Side-chain swaps in a minibinder against Salmonella StbC

The starting design is a 92-residue minibinder that lays a five-stranded sheet against part of StbC, a fimbrial outer membrane usher protein from Salmonella enterica. Nothing here was measured: every structure and every effect on binding comes from structure prediction.

Target sequence: MVPYAGAIARVNFATISGKAVLISVKMPDGGIPPMGADVFNGEGTNIGMVGQSGQIYARIAHPSGSLLVRWGTGANQRCRVAYQLDLHTKEPFLYLNKICEKE

Starting design: SLDITAMRLAEVLDRKDSDGYPIRIFLFEAEADGETYVFIVEADRREGRVFSILVLDPNAKVRRISASELDPSIFEAIREATREHGVELTPQ

The predicted pose of the binder on its target:
Amino acid sequence: MVPYAGAIARVNFATISGKAVLISVKMPDGGIPPMGADVFNGEGTNIGMVGQSGQIYARIAHPSGSLLVRWGTGANQRCRVAYQLDLHTKEPFLYLNKICEKE
Amino acid sequence: SLDITAMRLAEVLDRKDSDGYPIRIFLFEAEADGETYVFIVEADRREGRVFSILVLDPNAKVRRISASELDPSIFEAIREATREHGVELTPQ
């Protein structure tokens, strides 16, 4: 719970929530990460998941970075997405189209 | 369980899966426990069968659940909110 709403509530623990972002991804070969793949930010935190159609659903709190999309332990079972976002928008959802690059 | 106090359909997207099968994605904002949650409902576009629901919790990792795991009253609210988009959602 945010302790006492005054001036510090305006620091706004909602920044921990991050913006809801939908990222449509394809790999360079035209494939897509499988449904259920985990998505990690640069700090290693699990912030999202891949849905049915190569759609990443995530909450992103940093305006730019690299996401790791992973569905196994092998080098061919992961890929990365570089992104930049405007987190100051009033829009409830942000949408990107990206290539998920093999490492 | 969440005490949801408001739920709004914010966006409807049409996509295709890897086999080209048409799906529809409904994005909901829900207010619960003083926080905003996002529910993402992925359904077949033709028959309204819900494949999965993803929950973007502001304080935990994203979860994927089935429609049958939702409180029936919450699923009914989702169904009511999506009715104007031409397909009646079913939990299977």

In the middle of the interface, binder residues I25, I40 and L54 gather around the target's Y57, while the binder's E42 hydrogen bonds to that tyrosine and to the backbone of target Q52. To one side, binder A10, L27, E29 and V38 meet target F93, and binder L13 rests on target Y95. Elsewhere, binder V62 and R64 cover target M49, and the binder's backbone at T36 and L56 hydrogen bonds to target R59.

Each mutant is built on the current lead, the best design so far, and compared with it. Swaps always name binder residues.

1. L13->V/Y21->L is predicted to improve binding. In the first strand, V13 keeps the leucine's contact with target Y95, while position 21 has no lasting target contact before or after. Binder E11 now packs on target F93 and hydrogen bonds to Y95, and binder D17 meets target S53, although contacts with target I32 and M49 are shed elsewhere. The smaller, strand-friendly valine may let this edge settle, but neither swap is tested alone. This mutant becomes the current lead.

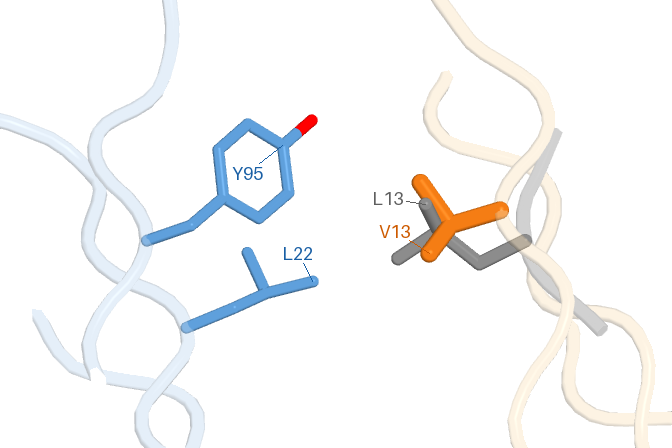
L13->V beside target L22 and Y95, with the old side chain in gray, the new one in orange and target residues in blue. These views use one predicted model apiece and draw its polar contacts as dashes; the discussion ignores those that don't recur across predictions.

2. E42->W/S52->N is expected to hurt badly, and the model can no longer place the binder reliably. E42, in the third strand, lay against target G51, Q52 and Y57 and hydrogen bonded to the last two, whereas S52 only grazed target M35. A bulky indole cannot accept hydrogen bonds as a carboxylate does, which makes position 42 the likelier cause.

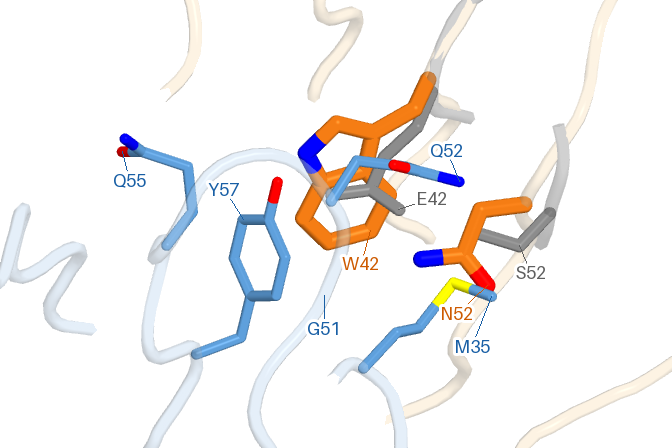
E42->W/S52->N laid onto the earlier pose, with target M35, G51, Q52, Q55 and Y57.

3. A10->E/E11->K/L54->N is computed to be strongly unfavorable, leaving no dependable binding geometry. A10 and E11 sat against target F93, and L54, in the fourth strand, against target M49 and Y57. Putting a charge and an amide on these oily surfaces is plausibly costly, though the three swaps cannot be separated here.

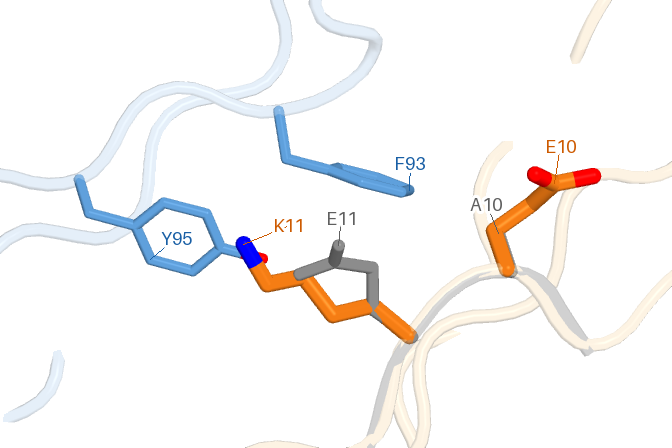
A10->E/E11->K laid onto the earlier pose, beside target F93 and Y95.

4. S18->N/E42->D is predicted to impair binding severely, with the binder's placement uncertain. The loop residue S18 merely brushed target K26 and G30. Aspartate retains the charge of E42 but is one carbon shorter, so it may fall short of target Y57 and the Q52 backbone. Reach seems to matter as well as charge.

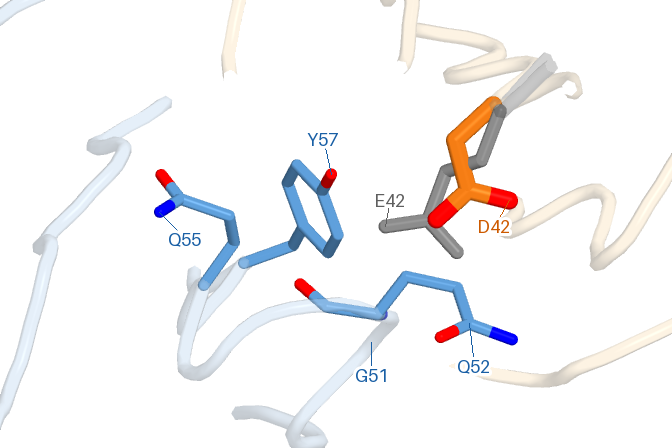
E42->D laid onto the earlier pose, with target G51, Q52, Q55 and Y57.

5. T36->D/L56->M/A60->G is expected to help. In the fourth strand, L56 touched target R59; the longer, flexible methionine spreads across target A20, A58 and R59. G60 makes a new backbone-to-backbone hydrogen bond with target G48, perhaps because glycine frees the chain to approach. D36 keeps the threonine's backbone bond to R59, and the backbones of binder D57 and P58 now bond to that arginine in place of residue 56. Binder E11 loses its bond to target Y95, and binder K61 loosens from target N46. The swaps share the credit, and all are carried into the current lead.

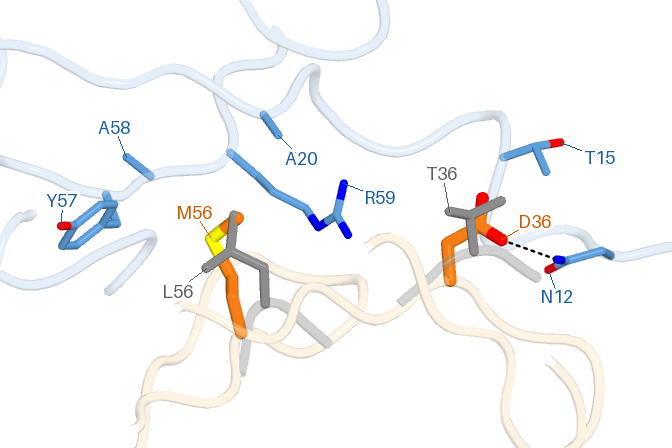
L56->M/T36->D among target residues including A20, Y57, A58 and R59.

6. E11->D/A81->G is computed to be about neutral. E11 packed on target F93 but sat near the like charge of target E91; the shorter aspartate gives up both and hydrogen bonds to target Y95, apparently an even trade. Position 81, in the helix, stays clear of the target. The current lead stands.

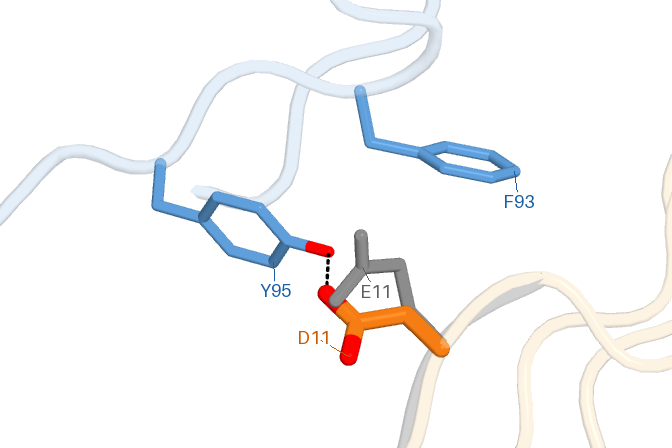
E11->D beside target F93 and Y95.

7. For D36->E/E42->L/K61->R, binding is predicted to be greatly impaired, and no trustworthy complex emerges. Two swaps are conservative: D36 bonded to target R59 through its backbone, and K61 hardly reached target N46. Leucine at 42, however, cannot hydrogen bond to target Q52 or Y57, so suspicion again falls on the missing glutamate.

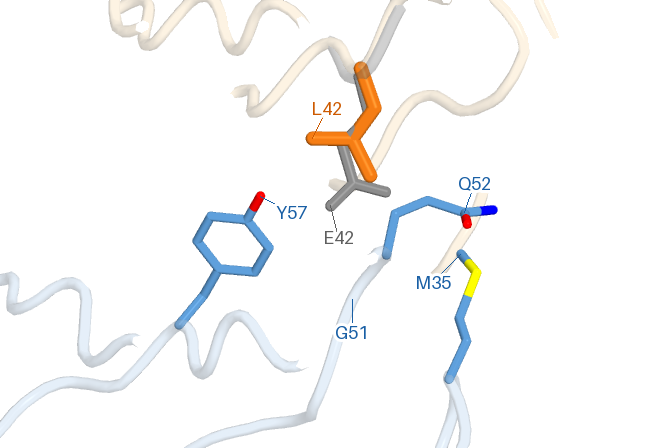
E42->L laid onto the earlier pose, with target M35, G51, Q52 and Y57.

8. I25->V/I40->V is expected to hurt a great deal. Each swap removes just a methyl group, in the second and third strands respectively. Both valines still touch target Y57, and binder M56 joins them, but position 25 loses target Q55. The backbone bonds from binder P58 to target R59 and binder G60 to target G48 also vanish. Looser packing around the tyrosine may unsettle the neighboring strands.

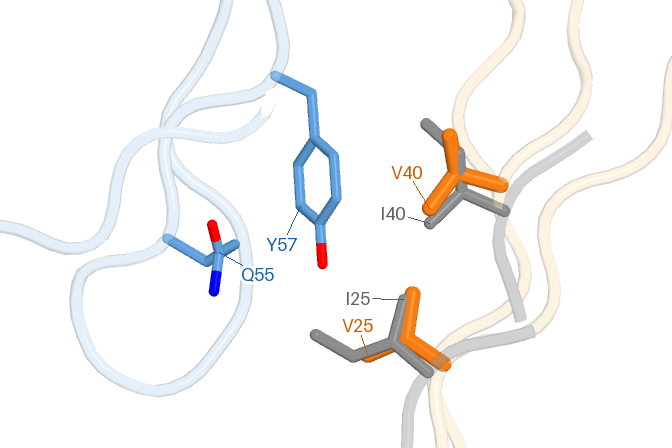
I25->V/I40->V beside target Q55 and Y57.

9. E11->D/N59->R is predicted to leave binding essentially unchanged. D11 again exchanges contact with target F93 for a hydrogen bond to Y95. In its loop, the binder's N59 skimmed target N46, I47 and R59, and the arginine adds only a glancing touch on target S17. Neither swap is kept.

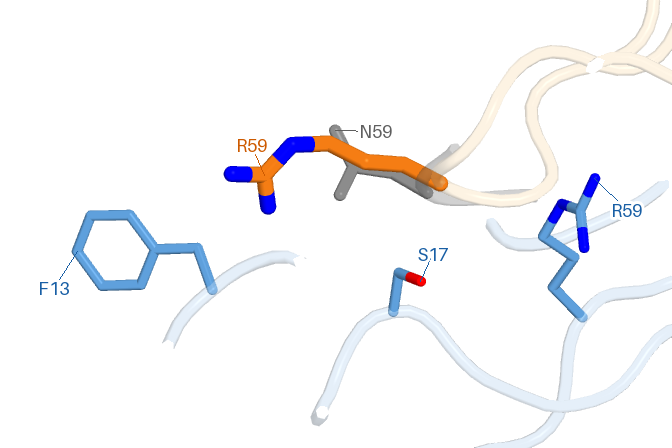
N59->R on the binder, near target F13, S17 and R59.

10. L54->F/P58->Y/R64->M is computed to be unfavorable. F54 adds target M35 and G51 to the leucine's partners, M49 and Y57, and M64 rests on target M35 as the arginine did. In the loop, Y58 bonds through its backbone to target S17 instead of R59. Meanwhile binder D17, I25 and D36 lose their contacts with target S53, Q55 and R59, respectively. The larger rings may gain local contact at the expense of the overall fit.

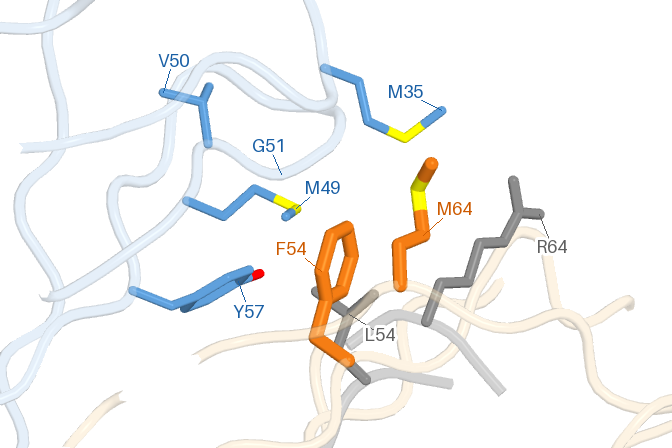
L54->F/R64->M against target M35, M49, V50, G51 and Y57.

11. E11->K/P58->E is expected to make little difference. Lysine removes the like-charge pairing with target E91 and packs on Y95 rather than F93. E58 only skirts the target, and the backbone bonds to target R59 from positions 36 and 58 go, while binder M56 and K61 pick up target Y57 and N46. The current lead stays. Since K11 is tolerated here, A10->E or L54->N probably explains mutant 3.

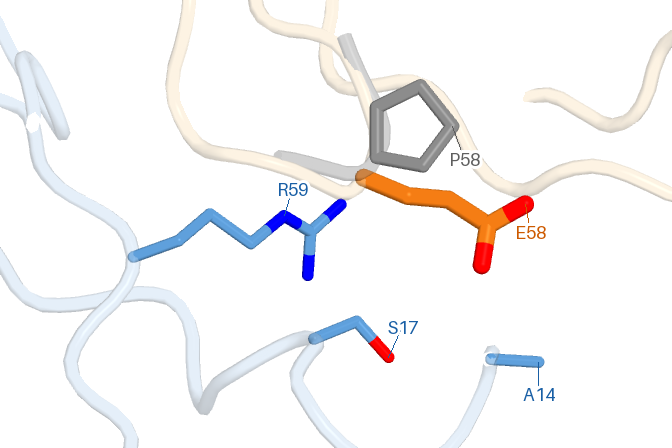
P58->E near target A14, S17 and R59.

12. With D3->N/E80->D/P91->R, no real change in binding is predicted. Positions 3 and 91 lie in loops and 80 in the helix, and none engages the target in either form. Binder E11 regains its hydrogen bond to target Y95 without evident benefit, and the swaps are dropped.

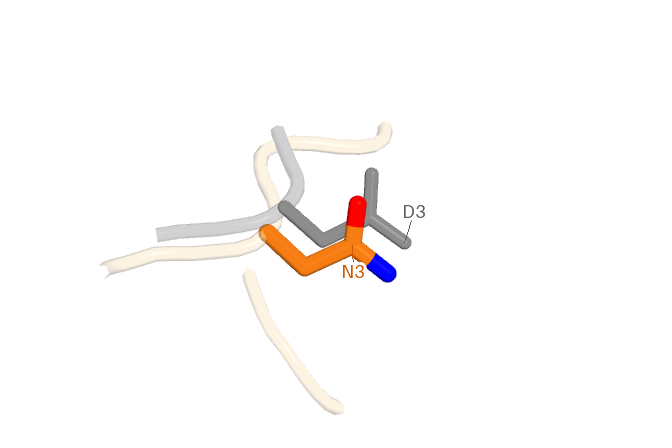
D3->N, with no target residue close enough to be drawn.

13. I40->V/R64->S is computed to be highly unfavorable. V40 remains on target Y57, which binder M56 now also touches, but serine in the fifth strand loses the arginine's contact with target M35. The valine is shared with mutant 8, suggesting that position 40 needs the full isoleucine, although uncovering M35 could contribute too.

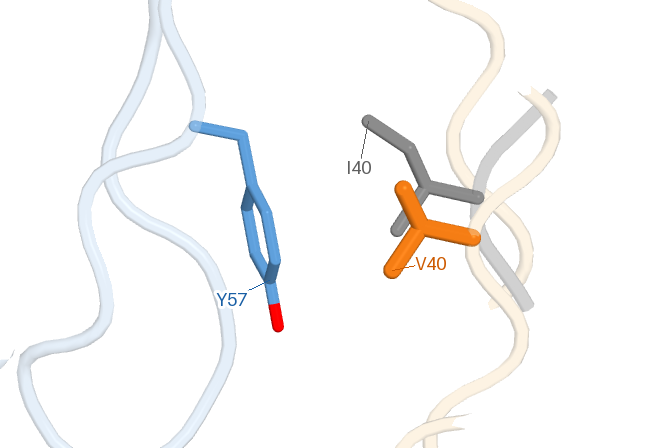
I40->V beside target Y57.

14. E11->L/E35->Y is predicted to impair binding sharply. L11 stays on target F93 without the repulsion from E91. Position 35, in the third strand, previously had no stable contact and now puts a tyrosine on target F13, while binder R15 gains hydrogen bonds to target Y95 and N97. These contacts look like gains and do not explain the outcome.

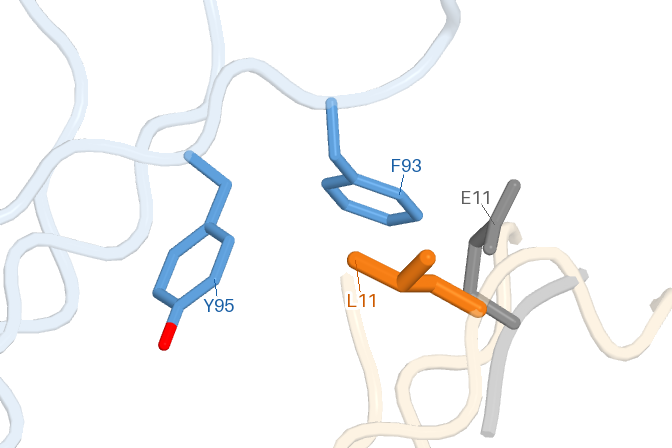
E11->L beside target F93 and Y95.

15. L27->I/D33->R/D36->Y is expected to hurt considerably. The binder shifts on the target, though I27, in the second strand, still touches target L22 and F93, and the loop position 33 remains out of contact. Y36 trades the backbone bond to target R59 for packing on target V11, F13 and I16, and binder D57 and P58 release R59 as well. The tyrosine may draw the binder away from that arginine, but branching at position 27 could also disturb the fit.

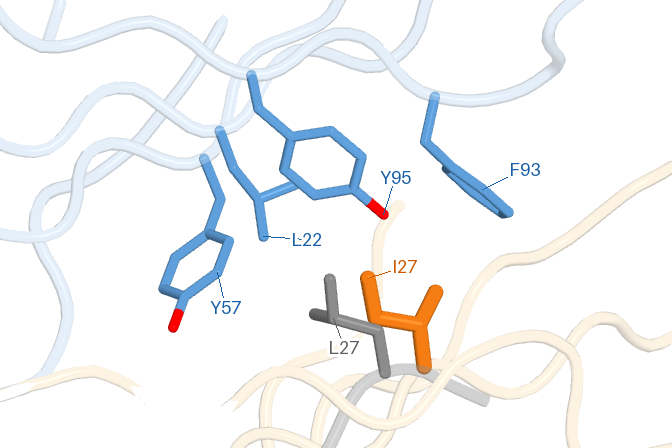
L27->I among target L22, Y57, F93 and Y95.

16. E42->L/L54->Y/P58->H is computed to be very unfavorable, and the model finds no convincing placement. Leucine again removes the glutamate's ability to bond to target Q52 and Y57. A tyrosine may also crowd the spot L54 filled against target M49 and Y57, and histidine alters the loop that bonded to target R59. Every mutant lacking E42 has lost a reliable placement, though always alongside other swaps.

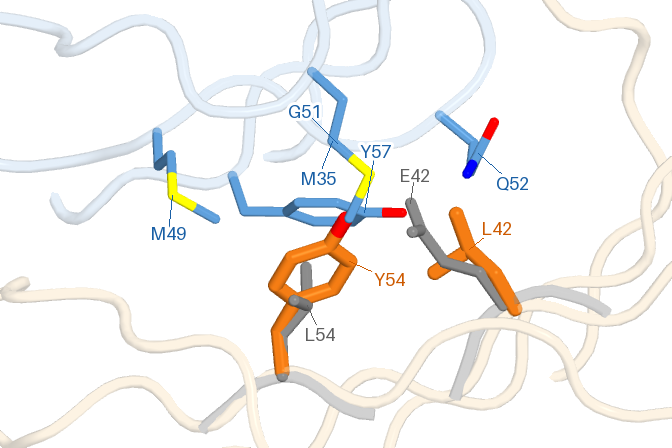
E42->L/L54->Y laid onto the earlier pose, with target M35, M49, G51, Q52 and Y57.

17. For L27->F/E35->I/D36->T, the model predicts heavily impaired binding and cannot settle on a complex. T36 restores the starting residue, which also bonded to target R59, and E35 had no lasting contact. Phenylalanine may be too large for the leucine's place against target L22 and F93, although the swap at 35 cannot be ruled out.

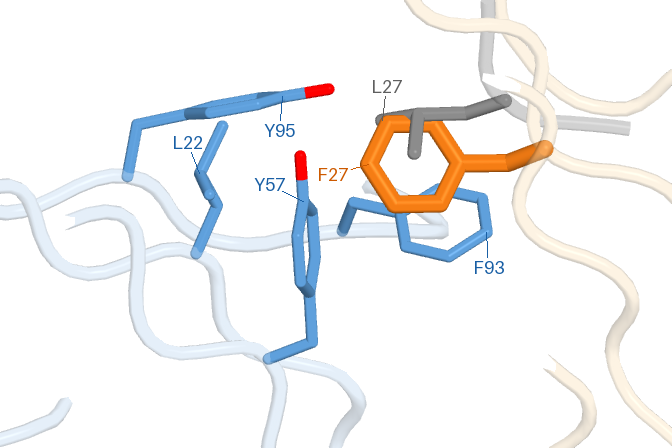
L27->F laid onto the earlier pose, among target L22, Y57, F93 and Y95.

The best design overall is mutant 5, which carries L13->V/Y21->L/T36->D/L56->M/A60->G. It is predicted to bind far better than the starting design, with a confidently modelled interface.

Final design: SLDITAMRLAEVVDRKDSDGLPIRIFLFEAEADGEDYVFIVEADRREGRVFSILVMDPNGKVRRISASELDPSIFEAIREATREHGVELTPQ

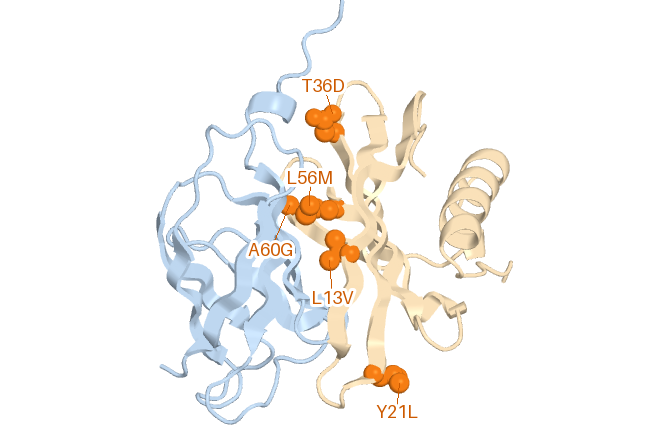
The whole final complex, with the target in pale blue, the binder in pale orange and the side chains that differ from the start as orange spheres.

What the predictions favor against StbC is a close-fitting sheet centered on target Y57. They favor glutamate at binder position 42, long enough to hydrogen bond to that tyrosine and the Q52 backbone, with isoleucines at 25 and 40 and leucine at 54 packed around the ring. Target L22, F93 and Y95 suit small or medium nonpolar side chains, as in binder A10, V13, L27 and V38, while binder V62 and R64 cover target M49 and M35. Near target R59 and G48, the favored combination is binder D36, M56 and G60, with hydrogen bonds made through the backbone.

Binder position 11 accepts glutamate, aspartate or lysine, and the swaps tried at 3, 59, 80, 81 and 91 appear to matter little. The predictions argue against replacing the binder's E42, trimming its isoleucines, putting polar groups at 10 or 54, or adding aromatic bulk at 27, 35, 36 or 54. Because swaps always came in groups, these are inferences, but extra contact alone is no guarantee of better predicted binding.